# Side-chain changes in a minibinder against a Paraburkholderia PaaI family thioesterase

A binder for this site on a PaaI family thioesterase, from an unclassified Paraburkholderia, faced three kinds of chemistry at once: a strand offering backbone hydrogen bonds, a patch of aromatic rings, and a border of mostly basic side chains.

Target sequence: MYFRKSERGHVVGMYVREAHRNLGQMMHGGAVCMLADTAITWASKYSRQPAVRVLTTGLTVNFMGNAEPGDWVEAHVDVLRSGKRVIFSDCRIWANAKCIAQASGQFQVMGEIDS

Starting minibinder, 70 residues: SSESLPDKVMKLIDFIEEEAPKLSEEELEEKVKEKVKEMGLDGVNVEFSFNGKNPKKVEDIEIEVPESLQ

This is the structural model for those sequences.
Amino acid sequence: MYFRKSERGHVVGMYVREAHRNLGQMMHGGAVCMLADTAITWASKYSRQPAVRVLTTGLTVNFMGNAEPGDWVEAHVDVLRSGKRVIFSDCRIWANAKCIAQASGQFQVMGEIDS
Amino acid sequence: SSESLPDKVMKLIDFIEEEAPKLSEEELEEKVKEKVKEMGLDGVNVEFSFNGKNPKKVEDIEIEVPESLQ
């Protein structure tokens, strides 16, 4: 799995594997959800200093395209609001230049990560 | 209480961002290799680039985690 941080934001990427294949020979929806959850959770936890522990209270994934085994896919995260008690973030998942999914996450803040 | 892989990745990123203004690119590469070993992340590939400005700082950090660590 691939992680990038820059001033432009957080990115998580992966190659689609044969194990991620659905019956239609495309990337399984569960693998797309796993990538989205990983990316959004990572960016939300580190959306401020000090970083926080979070509990996922909602994840919605909208599928709008497909990827195949061997494709490179990236989730680009946007932290929409980092509140005292609740964090809202979303991402877009790209197979090259094609957006294949959009996801939104909601997180309860559980405390700080600094110990 | 166990630290997740994404949390370890973020600690490594924070280390790189903190050390980069203090070190040459070569020195930073060596310090990063030491930190990777210390964190039990052997096999992780780390790439970073600097801005072309003063003060110098790291612009992008990319971390590839092999399947064996996932």

All structures and binding outcomes described here came from computational prediction, not measurement.

Initially, the binder's first helix lay against target Phe3, Trp42 and Tyr46, while its second strand paired with target Met1, Phe3 and Lys5. Each variant was made by mutating the current lead, at first the starting design, and was compared with it.

## Variant 1: Ile13Met and Asp14Ser

Ile13Met with Asp14Ser was predicted to bind better. In the binder's helix, Ile13 had rested against target Lys5 and Trp42. Methionine also reached Phe3, Arg4 and Tyr46, probably because it is longer and more flexible. Binder Asp14 had lacked a steady partner, whereas both new residues hydrogen-bonded to target Tyr46 through their backbones. Their contributions could not be separated, and both were carried forward.

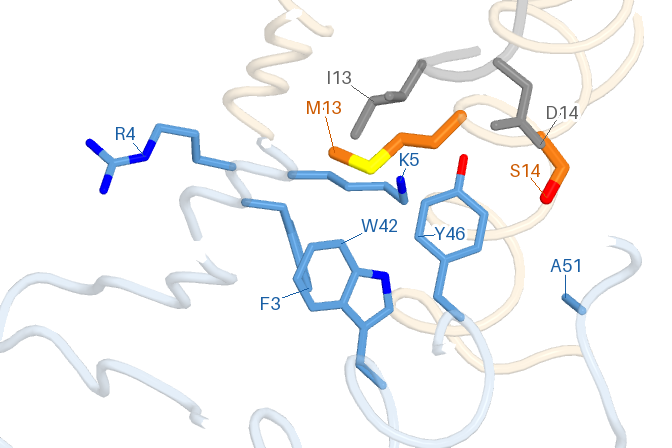
Ile13Met and Asp14Ser near target Phe3, Lys5, Trp42 and Tyr46, with old side chains gray, new ones orange and target residues blue. Throughout, dashed lines are the polar contacts of just the one model drawn; the text counts only contacts that most of the models share.

## Variant 2: Gln70Phe

With Gln70Phe, predicted affinity fell. The binder's last residue lay against target Met1 in both forms, so the ring found no new partner. Nearby, a hydrogen bond to target Tyr2 passed from binder Glu62 to Glu64, and binder Asp60 lost its salt bridge to target Arg8. These shifts did not clearly explain the decline. Gln70 was retained.

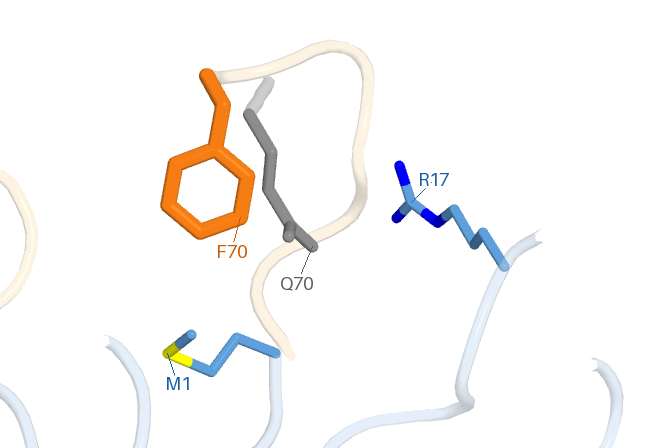
Gln70Phe beside target Met1 and Arg17.

## Variant 3: Glu62Tyr and Gln70Leu

Glu62Tyr and Gln70Leu together were expected to reduce affinity greatly. On the binder's strand, tyrosine preserved the packing against target Tyr2 and Arg4 but lost glutamate's hydrogen bond to Tyr2. Leucine still touched target Met1, and the salt bridge from binder Asp60 moved from target Arg8 to Arg4. Removing an acid beside an arginine may have been costly, although the terminal mutation could also have contributed. Neither was kept.

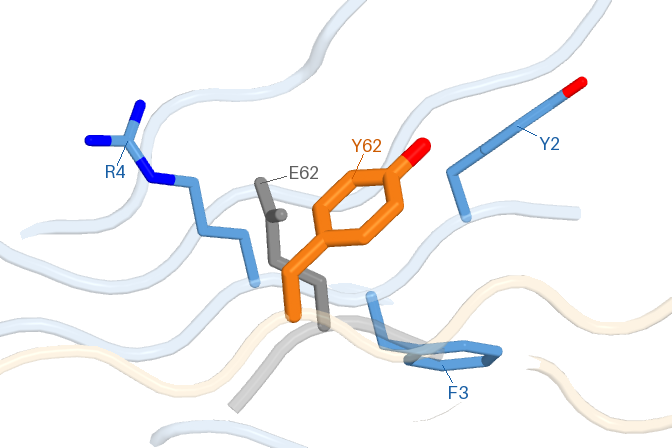
Glu62Tyr with target Tyr2, Phe3 and Arg4.

## Variant 4: Met10Gly

Met10Gly raised predicted affinity sharply. Methionine had extended from the helix to target Lys45, Tyr46 and Ile113, whereas glycine only grazed Trp42 and Tyr46. Binder Lys11 now leaned on target Tyr46, and binder Gln70 hydrogen-bonded to the backbone of target Met1. Glycine usually destabilizes a helix, but here the absence of a side chain may have let the helix sit more comfortably on the aromatic patch. This variant became the current lead.

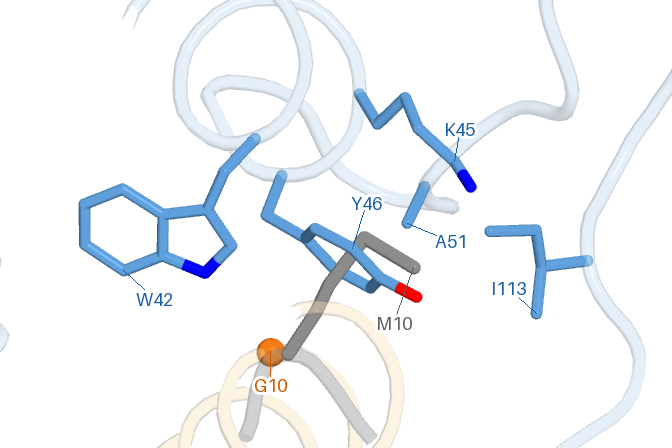
Met10Gly among target Trp42, Lys45, Tyr46 and Ile113.

## Variant 5: Asp7Met

The Asp7Met variant was inferior by the score and was discarded. Near the start of the helix, aspartate had formed a salt bridge with target Lys45 and hydrogen bonds with Tyr46. Methionine kept only the backbone hydrogen bond, suggesting that the carboxylate's charge and hydrogen bonding had been useful.

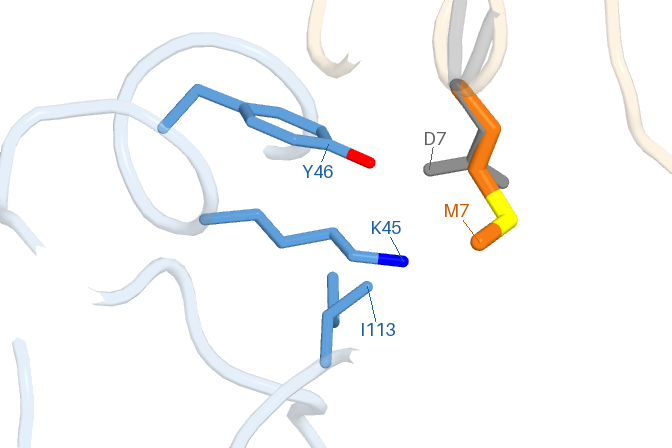
Asp7Met near target Lys45, Tyr46 and Ile113.

## Variant 6: Ile61Asp and Val65Tyr

Ile61Asp combined with Val65Tyr was predicted to bind far worse. The original strand residues had paired with the backbones of target Lys5 and Met1, respectively, and the valine had also touched target Phe3. The variant could not be placed reliably on the target and was dropped. Replacing two β-branched hydrophobic residues may have destabilized the strand, but no dependable contacts were available to confirm this.

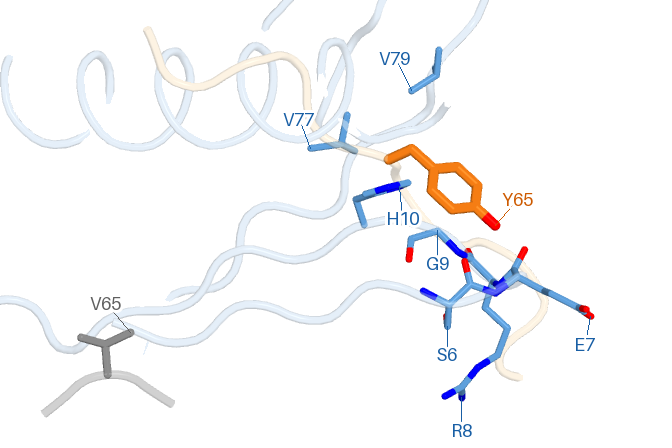
Val65Tyr, with the variant overlaid on the earlier design's pose, near target Ser6, Glu7, Arg8 and His10.

## Variant 7: Ser14His and Ile63Phe

Ser14His and Ile63Phe left predicted affinity about the same. Serine had only brushed target Tyr46 and Gln49, while histidine packed against these and Ala51 and hydrogen-bonded to the Tyr46 backbone. Phenylalanine maintained strand pairing with target Phe3 and added side-chain contact. However, binder Met13 lost touch with target Phe3 and Arg4, so gains and losses may have cancelled. The current lead stood.

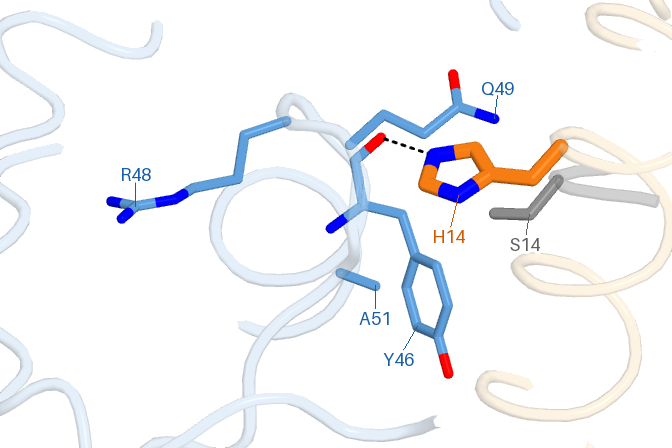
Ser14His beside target Tyr46, Arg48, Gln49 and Ala51.

## Variant 8: Glu17Gln and Asp60Asn

The variant carrying Glu17Gln and Asp60Asn was comparable by the score and was not adopted. At helix position 17, a hydrogen bond replaced the salt bridge to target Lys5. At strand position 60, asparagine lay against target Arg4 and Ser6 but gave up the Ser6 hydrogen bond and the Arg8 salt bridge. Neither ion pair appeared essential, perhaps because water competes for such charges.

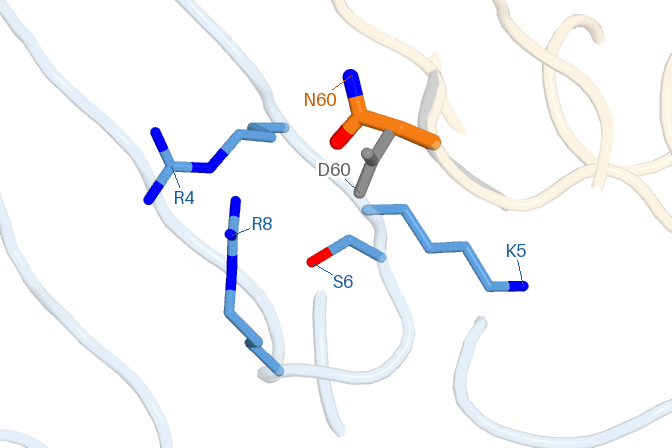
Asp60Asn with target Arg4, Lys5, Ser6 and Arg8.

## Variant 9: Asp60Trp and Ile63Ser

Predicted affinity fell steeply with Asp60Trp and Ile63Ser. The binder shifted: position 60 left target Ser6 and Arg8 for Met1 and Phe3, taking over the Phe3 backbone pairing from position 63, where serine had no stable contact. Binder Ile61 also lost its pairing with target Lys5. The large indole, the loss of a strand-favoring isoleucine, or both may have pushed the strand out of register. Both mutations were rejected.

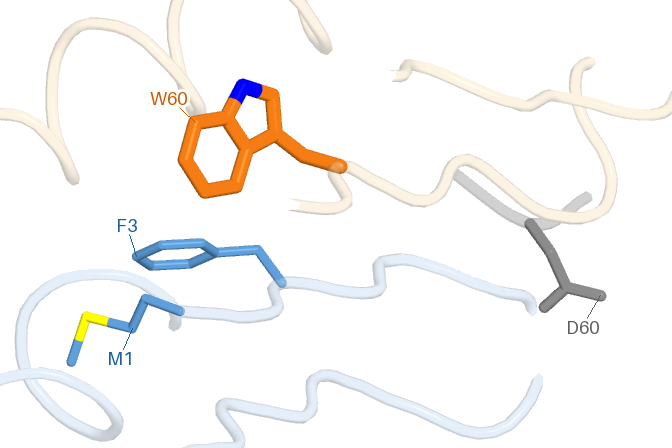
Asp60Trp near target Met1 and Phe3, with the earlier binder overlaid on the variant's pose.

## Variant 10: Glu67Gln

Glu67Gln was predicted to bind about as well as the current lead. This loop residue stayed against target Arg17, exchanging a salt bridge for a hydrogen bond. A neutral polar partner of similar shape seemed sufficient, and glutamate remained in place.

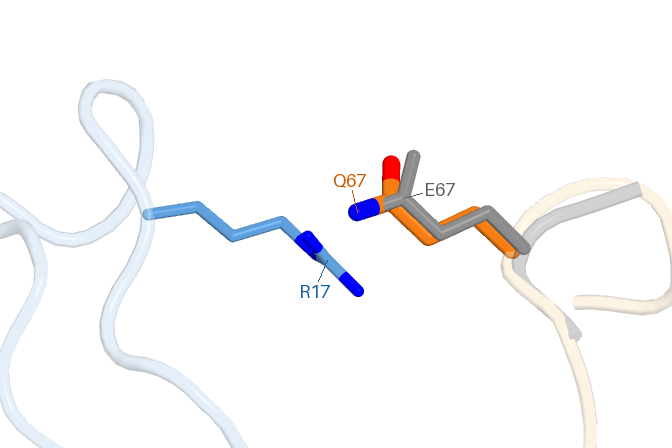
Glu67Gln beside target Arg17.

## Variant 11: Glu59Gln and Ile63Tyr

Glu59Gln plus Ile63Tyr was far inferior by the score and was set aside. Binder position 59 stayed at the fringe of the interface. Tyrosine touched target Phe3 but lacked the backbone pairing that isoleucine had made, and binder Asp60 lost its salt bridge to target Arg8. Because phenylalanine had been tolerated at position 63, the added hydroxyl was a likelier cause than ring size, although the lost charge at position 59 could also have mattered.

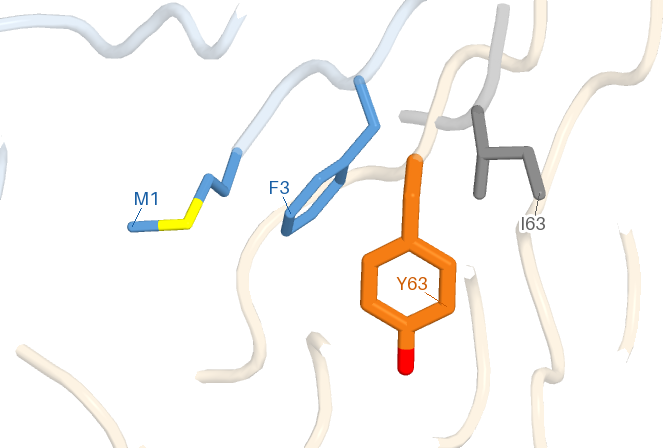
Ile63Tyr near target Met1 and Phe3, with the earlier binder overlaid on the variant's pose.

## Variant 12: Glu59Asp and Asp60Glu

Together, Glu59Asp and Asp60Glu were expected to enhance affinity. Binder Glu59 had scarcely reached the target, but aspartate formed a salt bridge with target Arg8. Binder Glu60 kept its position's bridge to that arginine and lay against target Arg4 and Ser6, without the former Ser6 hydrogen bond. Exchanging side-chain lengths apparently suited this basic region better at the same net charge. Both mutations entered the current lead.

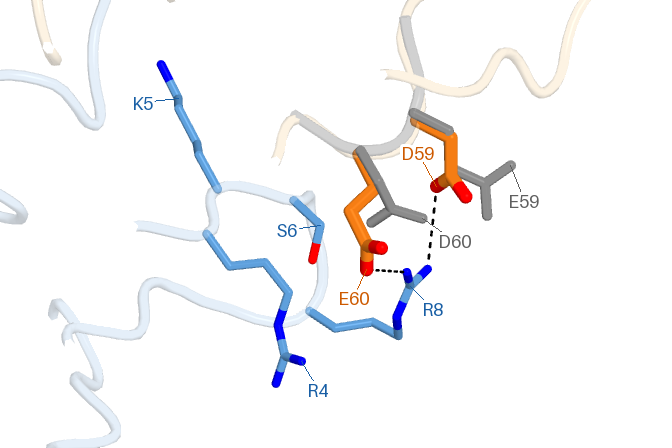
Glu59Asp and Asp60Glu with target Arg4, Lys5, Ser6 and Arg8.

## Variant 13: Gly10Leu and Glu64Val

Gly10Leu with Glu64Val was predicted to bind worse. Both positions had made only glancing contact. Leucine now packed against target Trp42, Lys45, Tyr46 and Ala51, and valine against Tyr2. Yet binder Pro6 and Asp7 lost their hydrogen bonds to target Trp42 and Tyr46, respectively. Bulk at position 10 plausibly disturbed the seating of the helix, consistent with Met10Gly, though the effect of valine was not isolated. The pair was discarded.

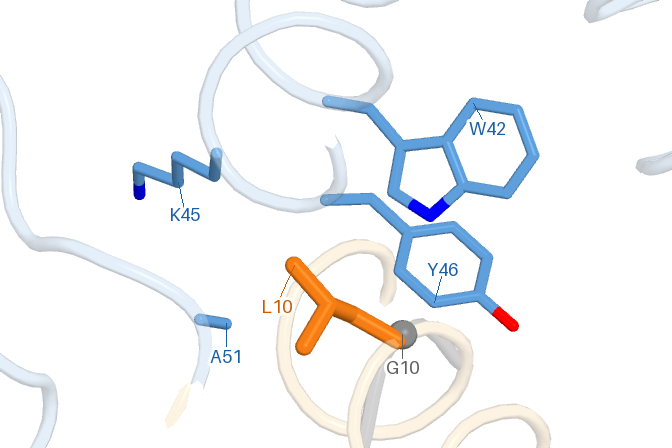
Gly10Leu among target Trp42, Lys45, Tyr46 and Ala51.

## Variant 14: Ser14Asp

The reversion Ser14Asp made little difference to predicted affinity. Where serine had made marginal contact, aspartate formed a salt bridge with target Lys5 and a hydrogen bond with Gln49. Binder Glu3 also approached target Asp114, a possible offsetting repulsion. Serine was kept, but the result hinted that Ile13Met had supplied the gain in the first variant.

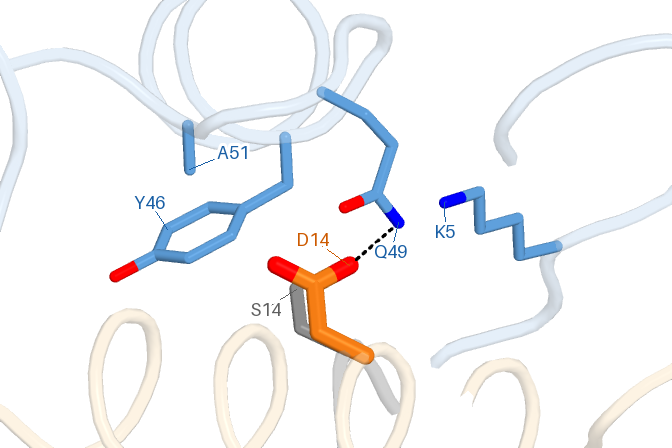
Ser14Asp near target Lys5, Tyr46 and Gln49.

## Variant 15: Ile63Val

Ile63Val was essentially neutral by the score and was not carried forward. Valine, also β-branched and hydrophobic, preserved the backbone pairing with target Phe3. The extra carbon of isoleucine seemed dispensable, as did the packing of binder Glu67 against target Arg17, which was lost.

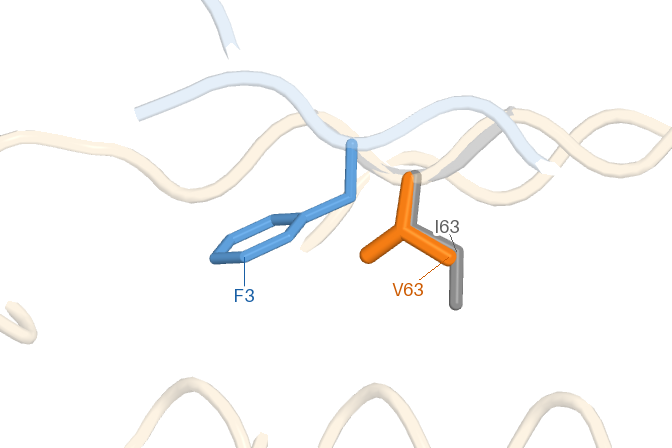
Ile63Val beside target Phe3.

## Variant 16: Ser14Asp and Ile63Val

When Ser14Asp and Ile63Val were combined, predicted affinity held roughly steady. Aspartate again engaged target Lys5 and Gln49, and valine paired with target Phe3. The helix and strand mutations showed no sign of cooperating, so the current lead was unchanged.

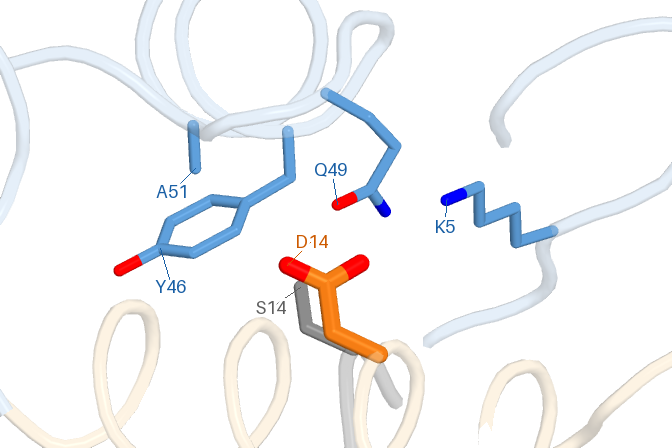
Ser14Asp with target Lys5, Tyr46, Gln49 and Ala51.

## Variant 17: Glu64Phe

Glu64Phe was expected to leave affinity much as it was. On the strand, glutamate had skimmed target Met1 and Tyr2. Phenylalanine settled against Tyr2, and binder Pro6 gained contact with target Thr38. The contacts did not reveal why this extra packing brought no benefit, and the mutation was not retained.

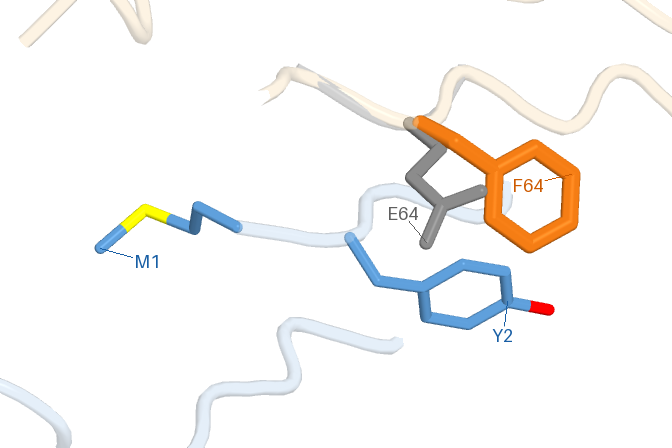
Glu64Phe near target Met1 and Tyr2.

## Met10Gly, Ile13Met, Asp14Ser, Glu59Asp and Asp60Glu combined

The best design overall was variant 12, which carried these five mutations. It had a confidently modelled interface and was predicted to bind far better than the starting design.

Final sequence: SSESLPDKVGKLMSFIEEEAPKLSEEELEEKVKEKVKEMGLDGVNVEFSFNGKNPKKVDEIEIEVPESLQ

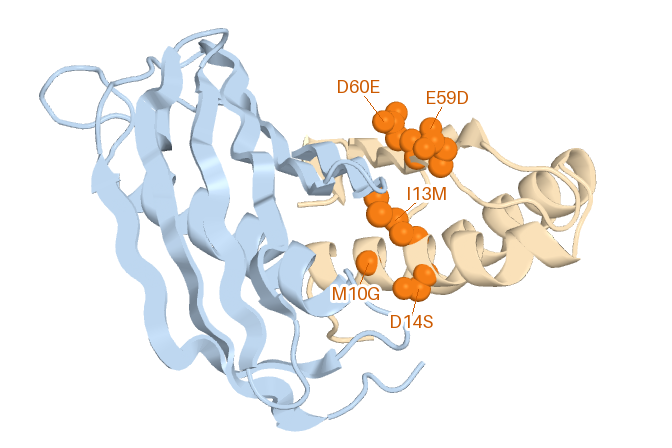
The final complex, with the target pale blue, the binder pale orange and side chains that differ from the start as orange spheres.

On the binder's helix, the predictions favored glycine at position 10, flanked by hydrophobic Pro6, Val9 and Met13 covering target Phe3 and Trp42. They also favored Asp7 as a partner for target Lys45 and Tyr46.

On the binder's strand, they favored β-branched hydrophobic residues at positions 61, 63 and 65, whose backbones paired with the target, although position 63 also accepted phenylalanine. Binder Asp59 and Glu60 were preferred as a pair facing target Arg8, while binder Glu62 engaged target Tyr2 and Arg4. Binder positions 14, 17, 64 and 67 each tolerated substitution.

The predictions disfavored bulk at binder position 10, loss of the acid at 7 and a hydrophobic residue at 70. Paired mutations also argued, less directly, against tryptophan at 60, aspartate at 61, serine at 63 and tyrosine at 62, 63 or 65. Overall, they favored keeping the helix seated and the strand in register over adding larger side chains.